Variants of a minibinder against a Sphingomonas UrcA family protein

Target, a UrcA family protein from Sphingomonas: MILVSLMLALALAPPPSNGTPPAKAAWESCLQTFAQVESLGSKSDVTIAVGALAACSSDRDRYTKSLIREAGASPQTGQTAIERAQKQIAADQRDLTIRLLSFIRRARRT

Starting minibinder: NPKRRRLQRQIRRKRREIARRIRAVAASGLPKDEKRAAMADLLREFFRYVRQFVQRNAPDDIILLNHILAQVGIPIALAFYYLAQ

Here is the predicted structure of the unmutated complex.
């Protein structure tokens, strides 16, 4: 049991990313945990990924708030910190979705 | 942090309950497709429990959130193990 859990966690875990903000890591963890659960069912990989994004929206919002907070004291933010954070979130969501689809496909092969 | 440790213990207790129920499904005479569906339902129940638990008790504690999400991984791995046999 413990050996199977460790092997499965290693096989399904995303590669570690040095310097990943903790709130971004929590968002990705939520997406992956949701997707692992739904991978046992019959939904398509794409349907699972869309569901994960909806189910983990509070984690995305928490990450967005952290980006706004990080940028808020900068004199270079003539453009609002909100707009910058939203652009970063959109880019991160695209990357996380691609990684999540790969993650689901791996989970379903093992 | 004694509050965080107490909350972690509560989640581990729920995890163990879910794991016991997964083992009971694995030991049943159900067809494999029905076992898979029942295990998926148990894991959905635990995932919802965890999300609500974090929201109510520590919505801004990222360390606790990450620990609690990792606890969901354990019964997931158990389910995959039984369904692969």
């Amino acid at each position: 049991m413990i050996l199977v859990s460790l092997m499965l966690a290693l096989a399904l875990a995303p590669p570690p990313s040095n310097g990943t903000p903790p709130a971004k890591a929590a968002w990705e963890s939520c997406l992956q945990t949701f997707a692992q659960v739904e991978s046992l069912g019959s939904k398509s990989d794409v349907t699972i990924a869309v569901g994960a994004l909806a189910a983990c929206s509070s984690d995305r919002d928490r990450y967005t708030k952290s980006l706004i907070r990080e940028a808020g004291a900068s004199p270079q933010t003539g453009q609002t910190a909100i707009e910058r954070a939203q652009k970063q979130i959109a880019a991160d969501q695209r990357d996380l979705t691609i990684r999540l689809l790969s993650f689901i496909r791996r989970a379903r092969r093992t | 942090n004694p509050k965080r440790r107490r909350l972690q213990r509560q989640i581990r207790r729920k995890r163990r309950e879910i794991a016991r129920r997964i083992r009971a499904v694995a030991a049943s005479g159900l067809p494999k497709d029905e076992k898979r569906a029942a295990m998926a339902d148990l894991l959905r129940e635990f995932f919802r429990y965890v999300r609500q638990f974090v929201q109510r008790n520590a919505p801004d504690d990222i360390i606790l959130l990450n620990h609690i999400l990792a606890q969901v991984g354990i019964p997931i791995a158990l389910a995959f193990y039984y369904l692969a046999q």

All structures and changes in binding described here are computational predictions, unconfirmed by measurement.

1. Isoleucine in place of Ala40, proline in place of Arg51 and lysine in place of Phe80 give a far poorer predicted binder than the starting design, which remains the baseline until a variant surpasses it. Originally, Arg51 in binder helix 2 contacts target Cys30, Ala55, Ser58 and Asp59, while the other two residues lie by target Leu40. The variant cannot be placed reliably on the target. Proline tends to break helices and is a likely cause, though it is not tested alone.

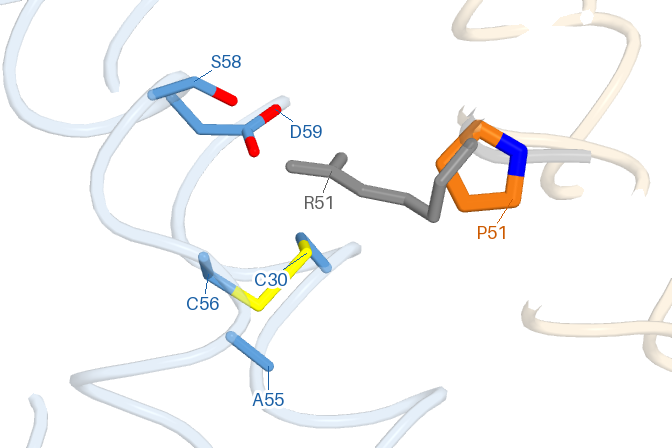
Proline in place of Arg51, overlaid on the baseline pose near target Cys30 and Asp59, with the old side chain gray, the new one orange and target residues blue. Each close-up shows one of several predicted models, with close polar atoms joined by dashes; the text goes by what most predictions agree on, which may be fewer bonds.

2. Threonine in place of Ala40, lysine in place of Arg44 and lysine in place of Ala77 are together predicted to be very harmful. In the baseline, Arg44 forms a salt bridge with target Glu38, and Ala77 in helix 3 rests against target Ser5 and Leu8. No dependable complex emerges. Lysine may reproduce the arginine's geometry poorly, or fit badly where alanine meets a largely nonpolar surface.

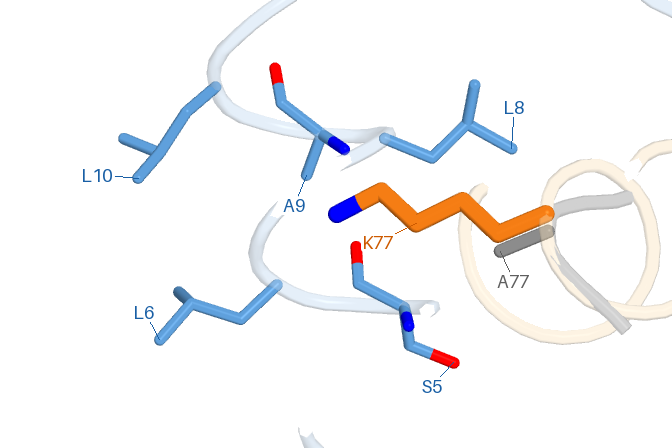
Lysine in place of Ala77, overlaid on the baseline pose near target Ser5 and Leu8.

3. With proline in place of Leu69 and glutamate in place of Leu83, the variant is far inferior by the score. Binder Leu69 lies against target Ser29 and Cys30, whereas Leu83 only grazes target Leu40. The new binding mode is uncertain, but a proline within helix 3 could distort that face of the binder.

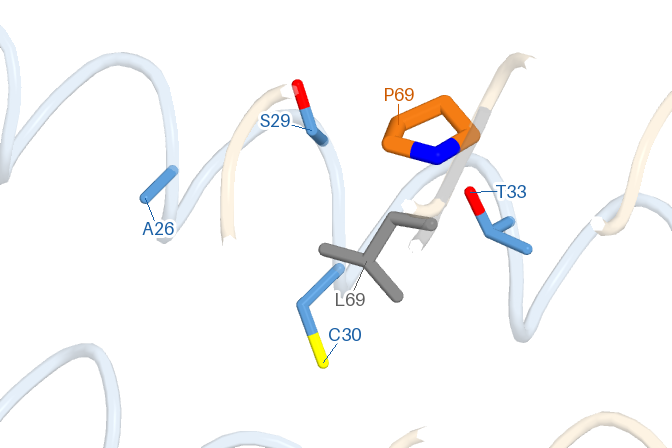
Proline in place of Leu69, with target Ser29, Cys30 and Thr33.

4. Lysine in place of Arg44, valine in place of Phe47 and valine in place of Leu65 make a much poorer predicted binder. The baseline's Phe47, in helix 2, covers target Cys30, Thr33 and Phe34, Arg44 pairs with target Glu38, and Leu65 makes only glancing contact. Valine is probably too short to replace the ring, but the variant has no reliable pose in which to check this.

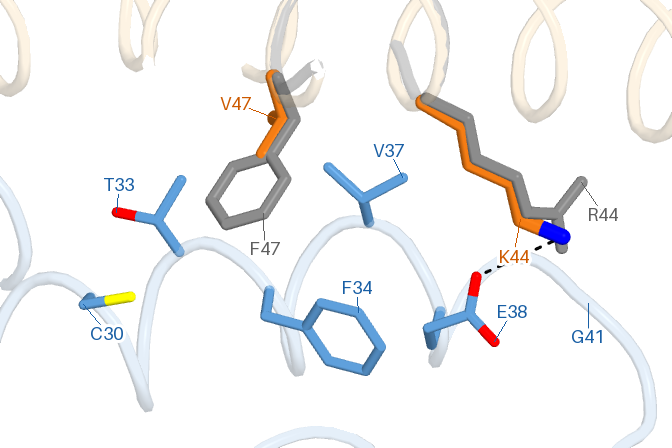
Valine in place of Phe47 and lysine in place of Arg44, with target Phe34 and Glu38.

5. Glutamine in place of Gly73 yields a far better predicted binder and becomes the baseline. The glycine, in helix 3, has no consistent contact with the target, whereas glutamine hydrogen bonds to target Thr33 and Gln36. Its amide can both donate and accept hydrogen bonds, which probably suits this polar pair. Replacing a flexible glycine may also steady the helix.

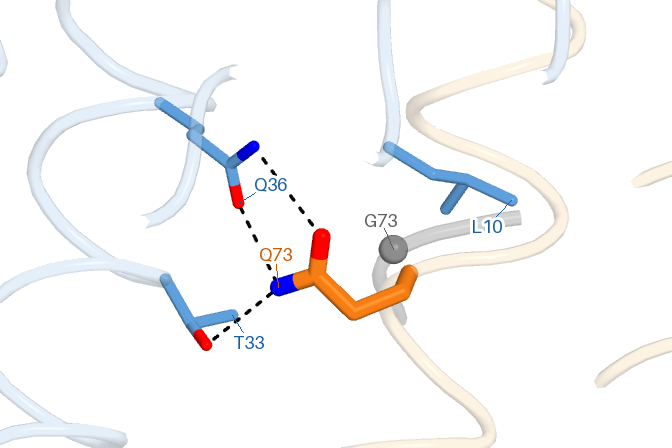
Glutamine in place of Gly73, with target Thr33 and Gln36.

6. Tyrosine in place of Phe47, phenylalanine in place of Leu69 and lysine in place of Leu83 are jointly predicted to be harmful. Binder Tyr47 keeps contact with target Thr33 and Phe34, Phe69 reaches target Ala26 and Cys30 as well as Ser29, and Lys83 settles against target Leu40. However, binder Arg51 loses target Cys30 and Ala55, and binder Ala40 loses target Leu40. The larger rings may gain contact at their neighbors' expense.

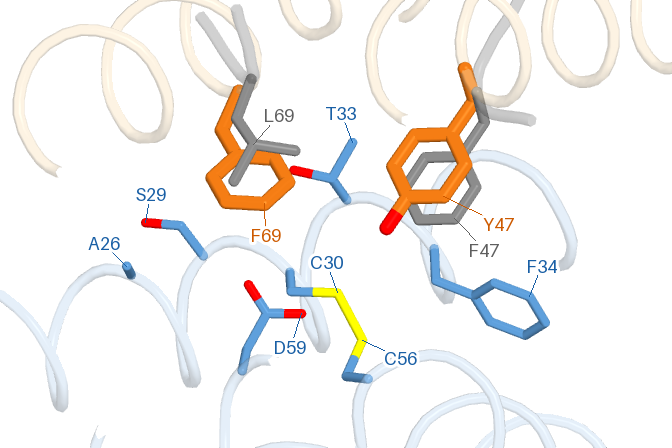
Phenylalanine in place of Leu69 and tyrosine in place of Phe47, with target Ala26, Cys30 and Phe34.

7. A variant carrying methionine in place of Ala40, alanine in place of Phe47 and methionine in place of Ile76 is greatly inferior by the score. In the baseline these residues meet the target at Leu40, at Thr33 and Phe34, and at Gln36 and Val37, respectively. The new contacts cannot be assigned with confidence. Removing the ring plausibly leaves a cavity, although either methionine could contribute.

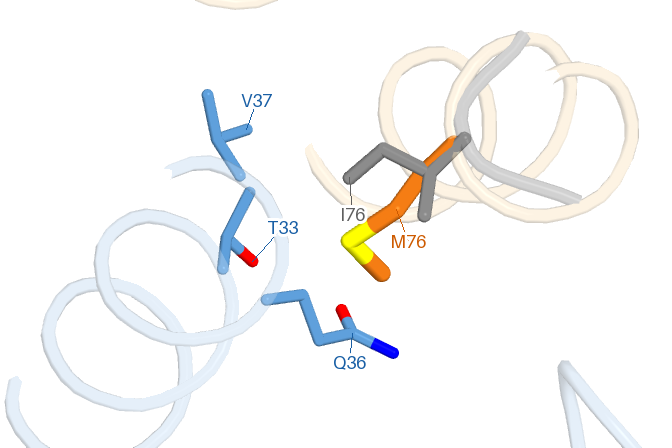
Methionine in place of Ile76, overlaid on the baseline pose near target Gln36 and Val37.

8. Leucine in place of Arg36, lysine in place of Arg51 and isoleucine in place of Leu69 produce a much poorer predicted binder. Binder Leu36 still meets target Leu40, and Ile69 still meets target Ser29. Lys51 retains target Cys30, Ser58 and Asp59 but drops the hydrogen bond to the Ala55 backbone, while binder Arg44 leaves target Val37. These modest changes do not readily explain so large a decline.

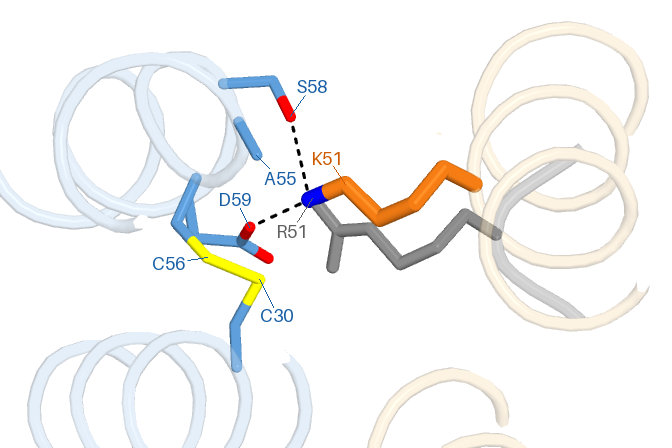
Lysine in place of Arg51, with target Ala55, Ser58 and Asp59.

9. Isoleucine in place of Ala77 with phenylalanine in place of Leu78 is predicted to be strongly harmful. In the baseline's helix 3, Ala77 only brushes target Leu6 and Ala9, and Leu78 has no stable target partner. The variant finds no convincing placement. Added bulk may crowd the interface or the binder's own fold, but the contacts offer little evidence.

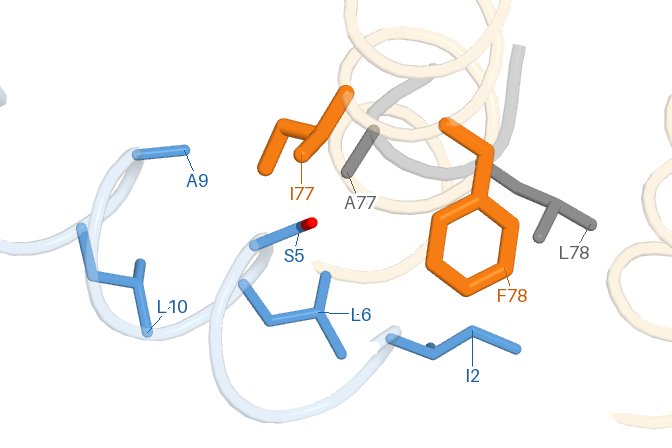
Isoleucine in place of Ala77 and phenylalanine in place of Leu78, with target Leu6 and Ala9.

10. Valine in place of Asn66, isoleucine in place of Gln73 and valine in place of Leu78 leave the design far inferior by the score. Of these helix 3 residues, only Gln73 engages the target firmly, and the variant's position is unresolved. Isoleucine cannot supply the hydrogen bonds to target Thr33 and Gln36, and three new beta-branched side chains may also weaken the helix.

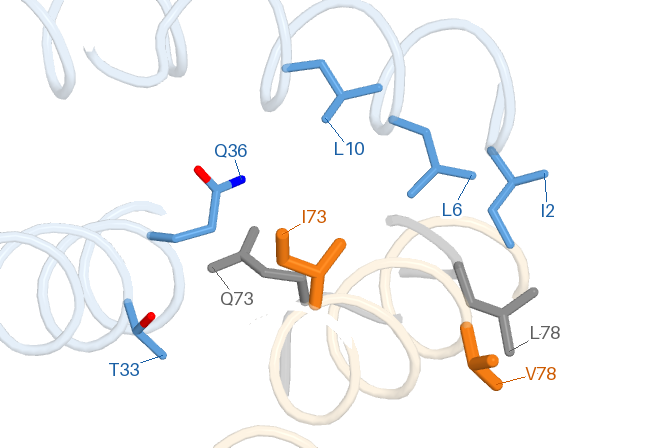
Isoleucine in place of Gln73 and valine in place of Leu78, with target Thr33 and Gln36.

11. Combining isoleucine in place of Ala40, isoleucine in place of Arg51 and leucine in place of Phe53 gives a far poorer predicted binder. Binder Ile51 loses the arginine's polar contacts and scarcely reaches target Cys30. Ile40 keeps target Leu40, and position 53 stays off the interface. Binder Arg36 and Arg44 lose packing, with Arg44 approaching the like-charged target Lys43. A short, branched residue may fit position 51 poorly, though that mutation is not isolated.

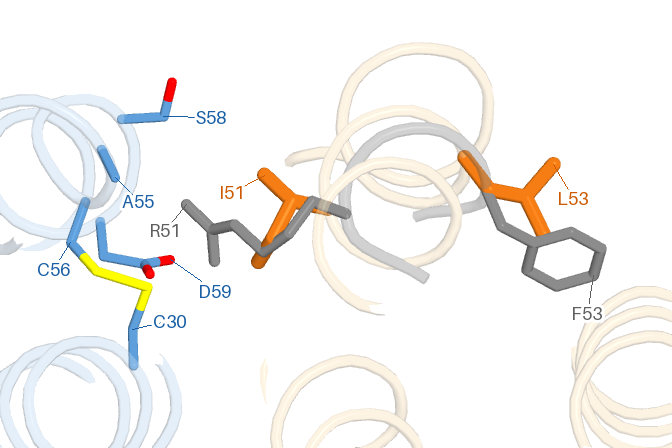
Isoleucine in place of Arg51 and leucine in place of Phe53, with target Cys30 and Asp59.

12. Tryptophan in place of Ile76 is predicted to be very harmful. The isoleucine in helix 3 sits against target Gln36 and Val37. Tryptophan gives up Val37, reaches target Ala9 and Leu40, and hydrogen bonds to the Gln36 backbone. Other contacts appear, but binder Gln73 loses its bond to target Thr33, and Ala40 loses target Leu40. The large ring apparently disturbs a fit that extra contacts cannot restore.

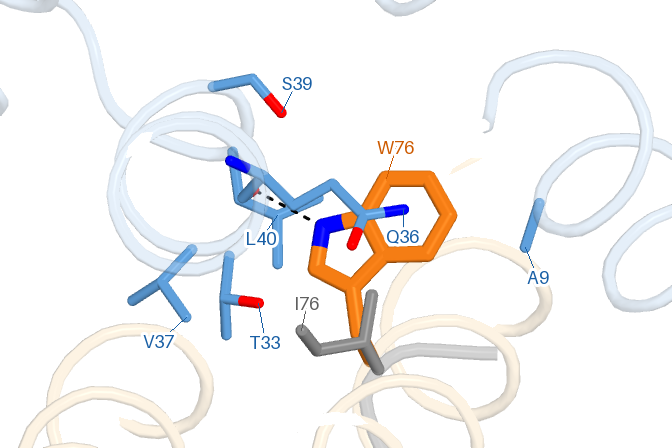
Tryptophan in place of Ile76, with target Gln36, Val37 and Leu40.

13. Arginine in place of Phe47 is far inferior by the score. The ring contacts target Thr33 and Phe34, whereas arginine keeps only Phe34. Binder Arg44 also loses target Val37, although Ala77 gains target Leu6. This single mutation suggests that the site prefers a broad nonpolar face to a charged group that is costly to bury.

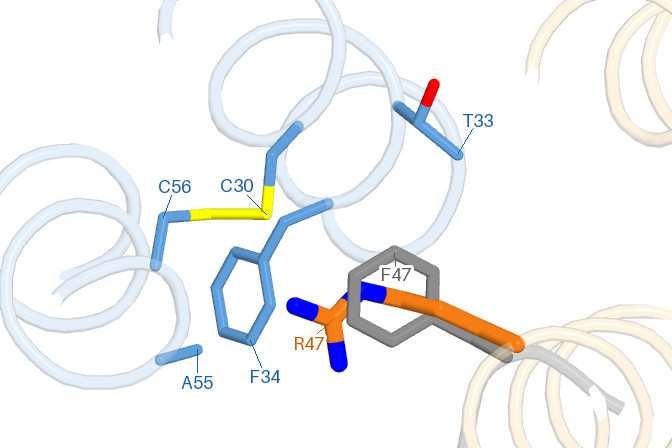
Arginine in place of Phe47, with target Thr33 and Phe34.

14. With tryptophan in place of Arg51, the design is a much poorer predicted binder. Contact with target Cys30 survives, but the hydrogen bonds to target Ala55 and Ser58 and the salt bridge to Asp59 disappear, and binder Arg44 leaves target Val37. A rigid, bulky ring may fit badly in a space occupied by a slender, flexible chain.

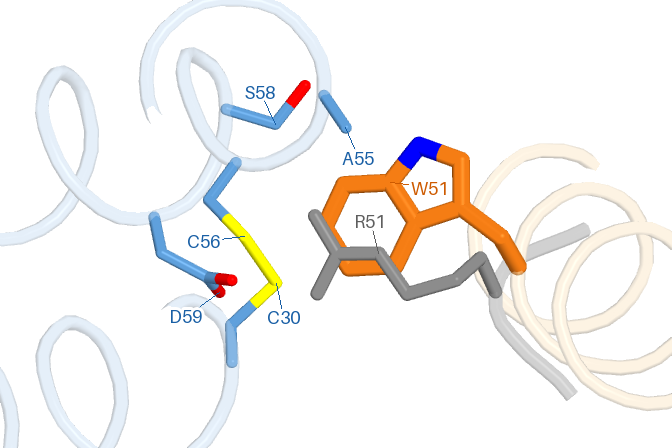
Tryptophan in place of Arg51, with target Cys30, Ser58 and Asp59.

15. Isoleucine in place of Ala40 and lysine in place of Phe80 are together predicted to be helpful, and both join Gln73 in the baseline. Both positions still contact target Leu40, and binder Leu69 gains target Thr33, although Arg36 and Arg44 lose packing and Arg44 nears target Lys43. Isoleucine may cover Leu40 more fully, while lysine may offer its aliphatic stem and leave its charge in water. Both mutations also occur in variant 1, which further implicates the proline there.

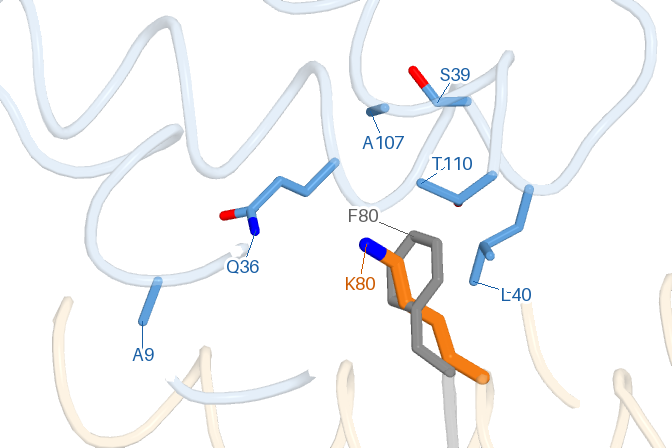
Lysine in place of Phe80, with target Gln36, Ser39 and Leu40.

16. Methionine in place of Phe46, methionine in place of Arg51 and glycine in place of Ile68 make a variant that is superior by the score, and all are kept. Binder positions 46 and 68 have no regular target contact before or after. Met51 rests on target Cys30 without the arginine's polar bonds, and binder Ile62 gains target Ala23 and Arg62. Those bonds therefore seem dispensable in this setting. An unbranched chain may suffice at 51, or the other mutations may adjust how the helices sit.

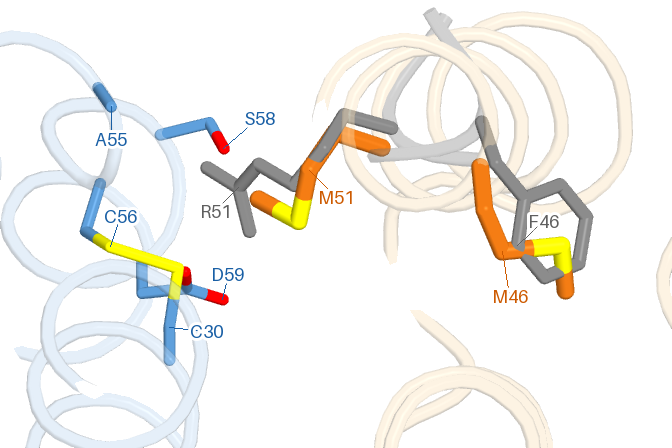
Methionine in place of both Arg51 and Phe46, with target Cys30, Ser58 and Asp59.

The best design is variant 16, a far better predicted binder than the start, carrying Ile40, Met46, Met51, Gly68, Gln73 and Lys80: NPKRRRLQRQIRRKRREIARRIRAVAASGLPKDEKRAAMIDLLREMFRYVMQFVQRNAPDDIILLNHGLAQVQIPIALAKYYLAQ

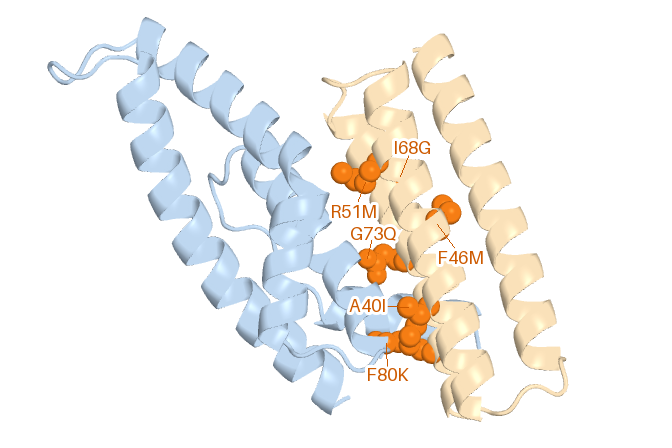
The whole final complex, with the target pale blue, the binder pale orange and side chains that differ from the start as orange spheres.

The predictions favor a binder whose helices 2 and 3 cover the target helix from Ser29 to Leu40 with closely fitting, mostly nonpolar side chains. Single mutations give the clearest preferences: phenylalanine at binder position 47 against target Thr33 and Phe34, glutamine at 73 to hydrogen bond with target Thr33 and Gln36, and a moderately sized isoleucine at 76 against target Val37.

Combined mutations give weaker support to isoleucine at 40 and lysine at 80 around target Leu40, leucine at 69 against target Ser29, and arginine at 44 opposite target Glu38. Position 51 appears to suit a long, flexible chain reaching target Cys30, such as arginine or methionine, although the variant containing lysine there fares badly. At the edge of the site, binder Pro59 and Ile62 meet target Arg62, and binder Asp60 pairs with target Lys65, but these positions are untested.

The predictions disfavor arginine at binder position 47 and tryptophan at 51 or 76. Less directly, they also argue against proline within the contact helices, small residues at 47 and added bulk at 77.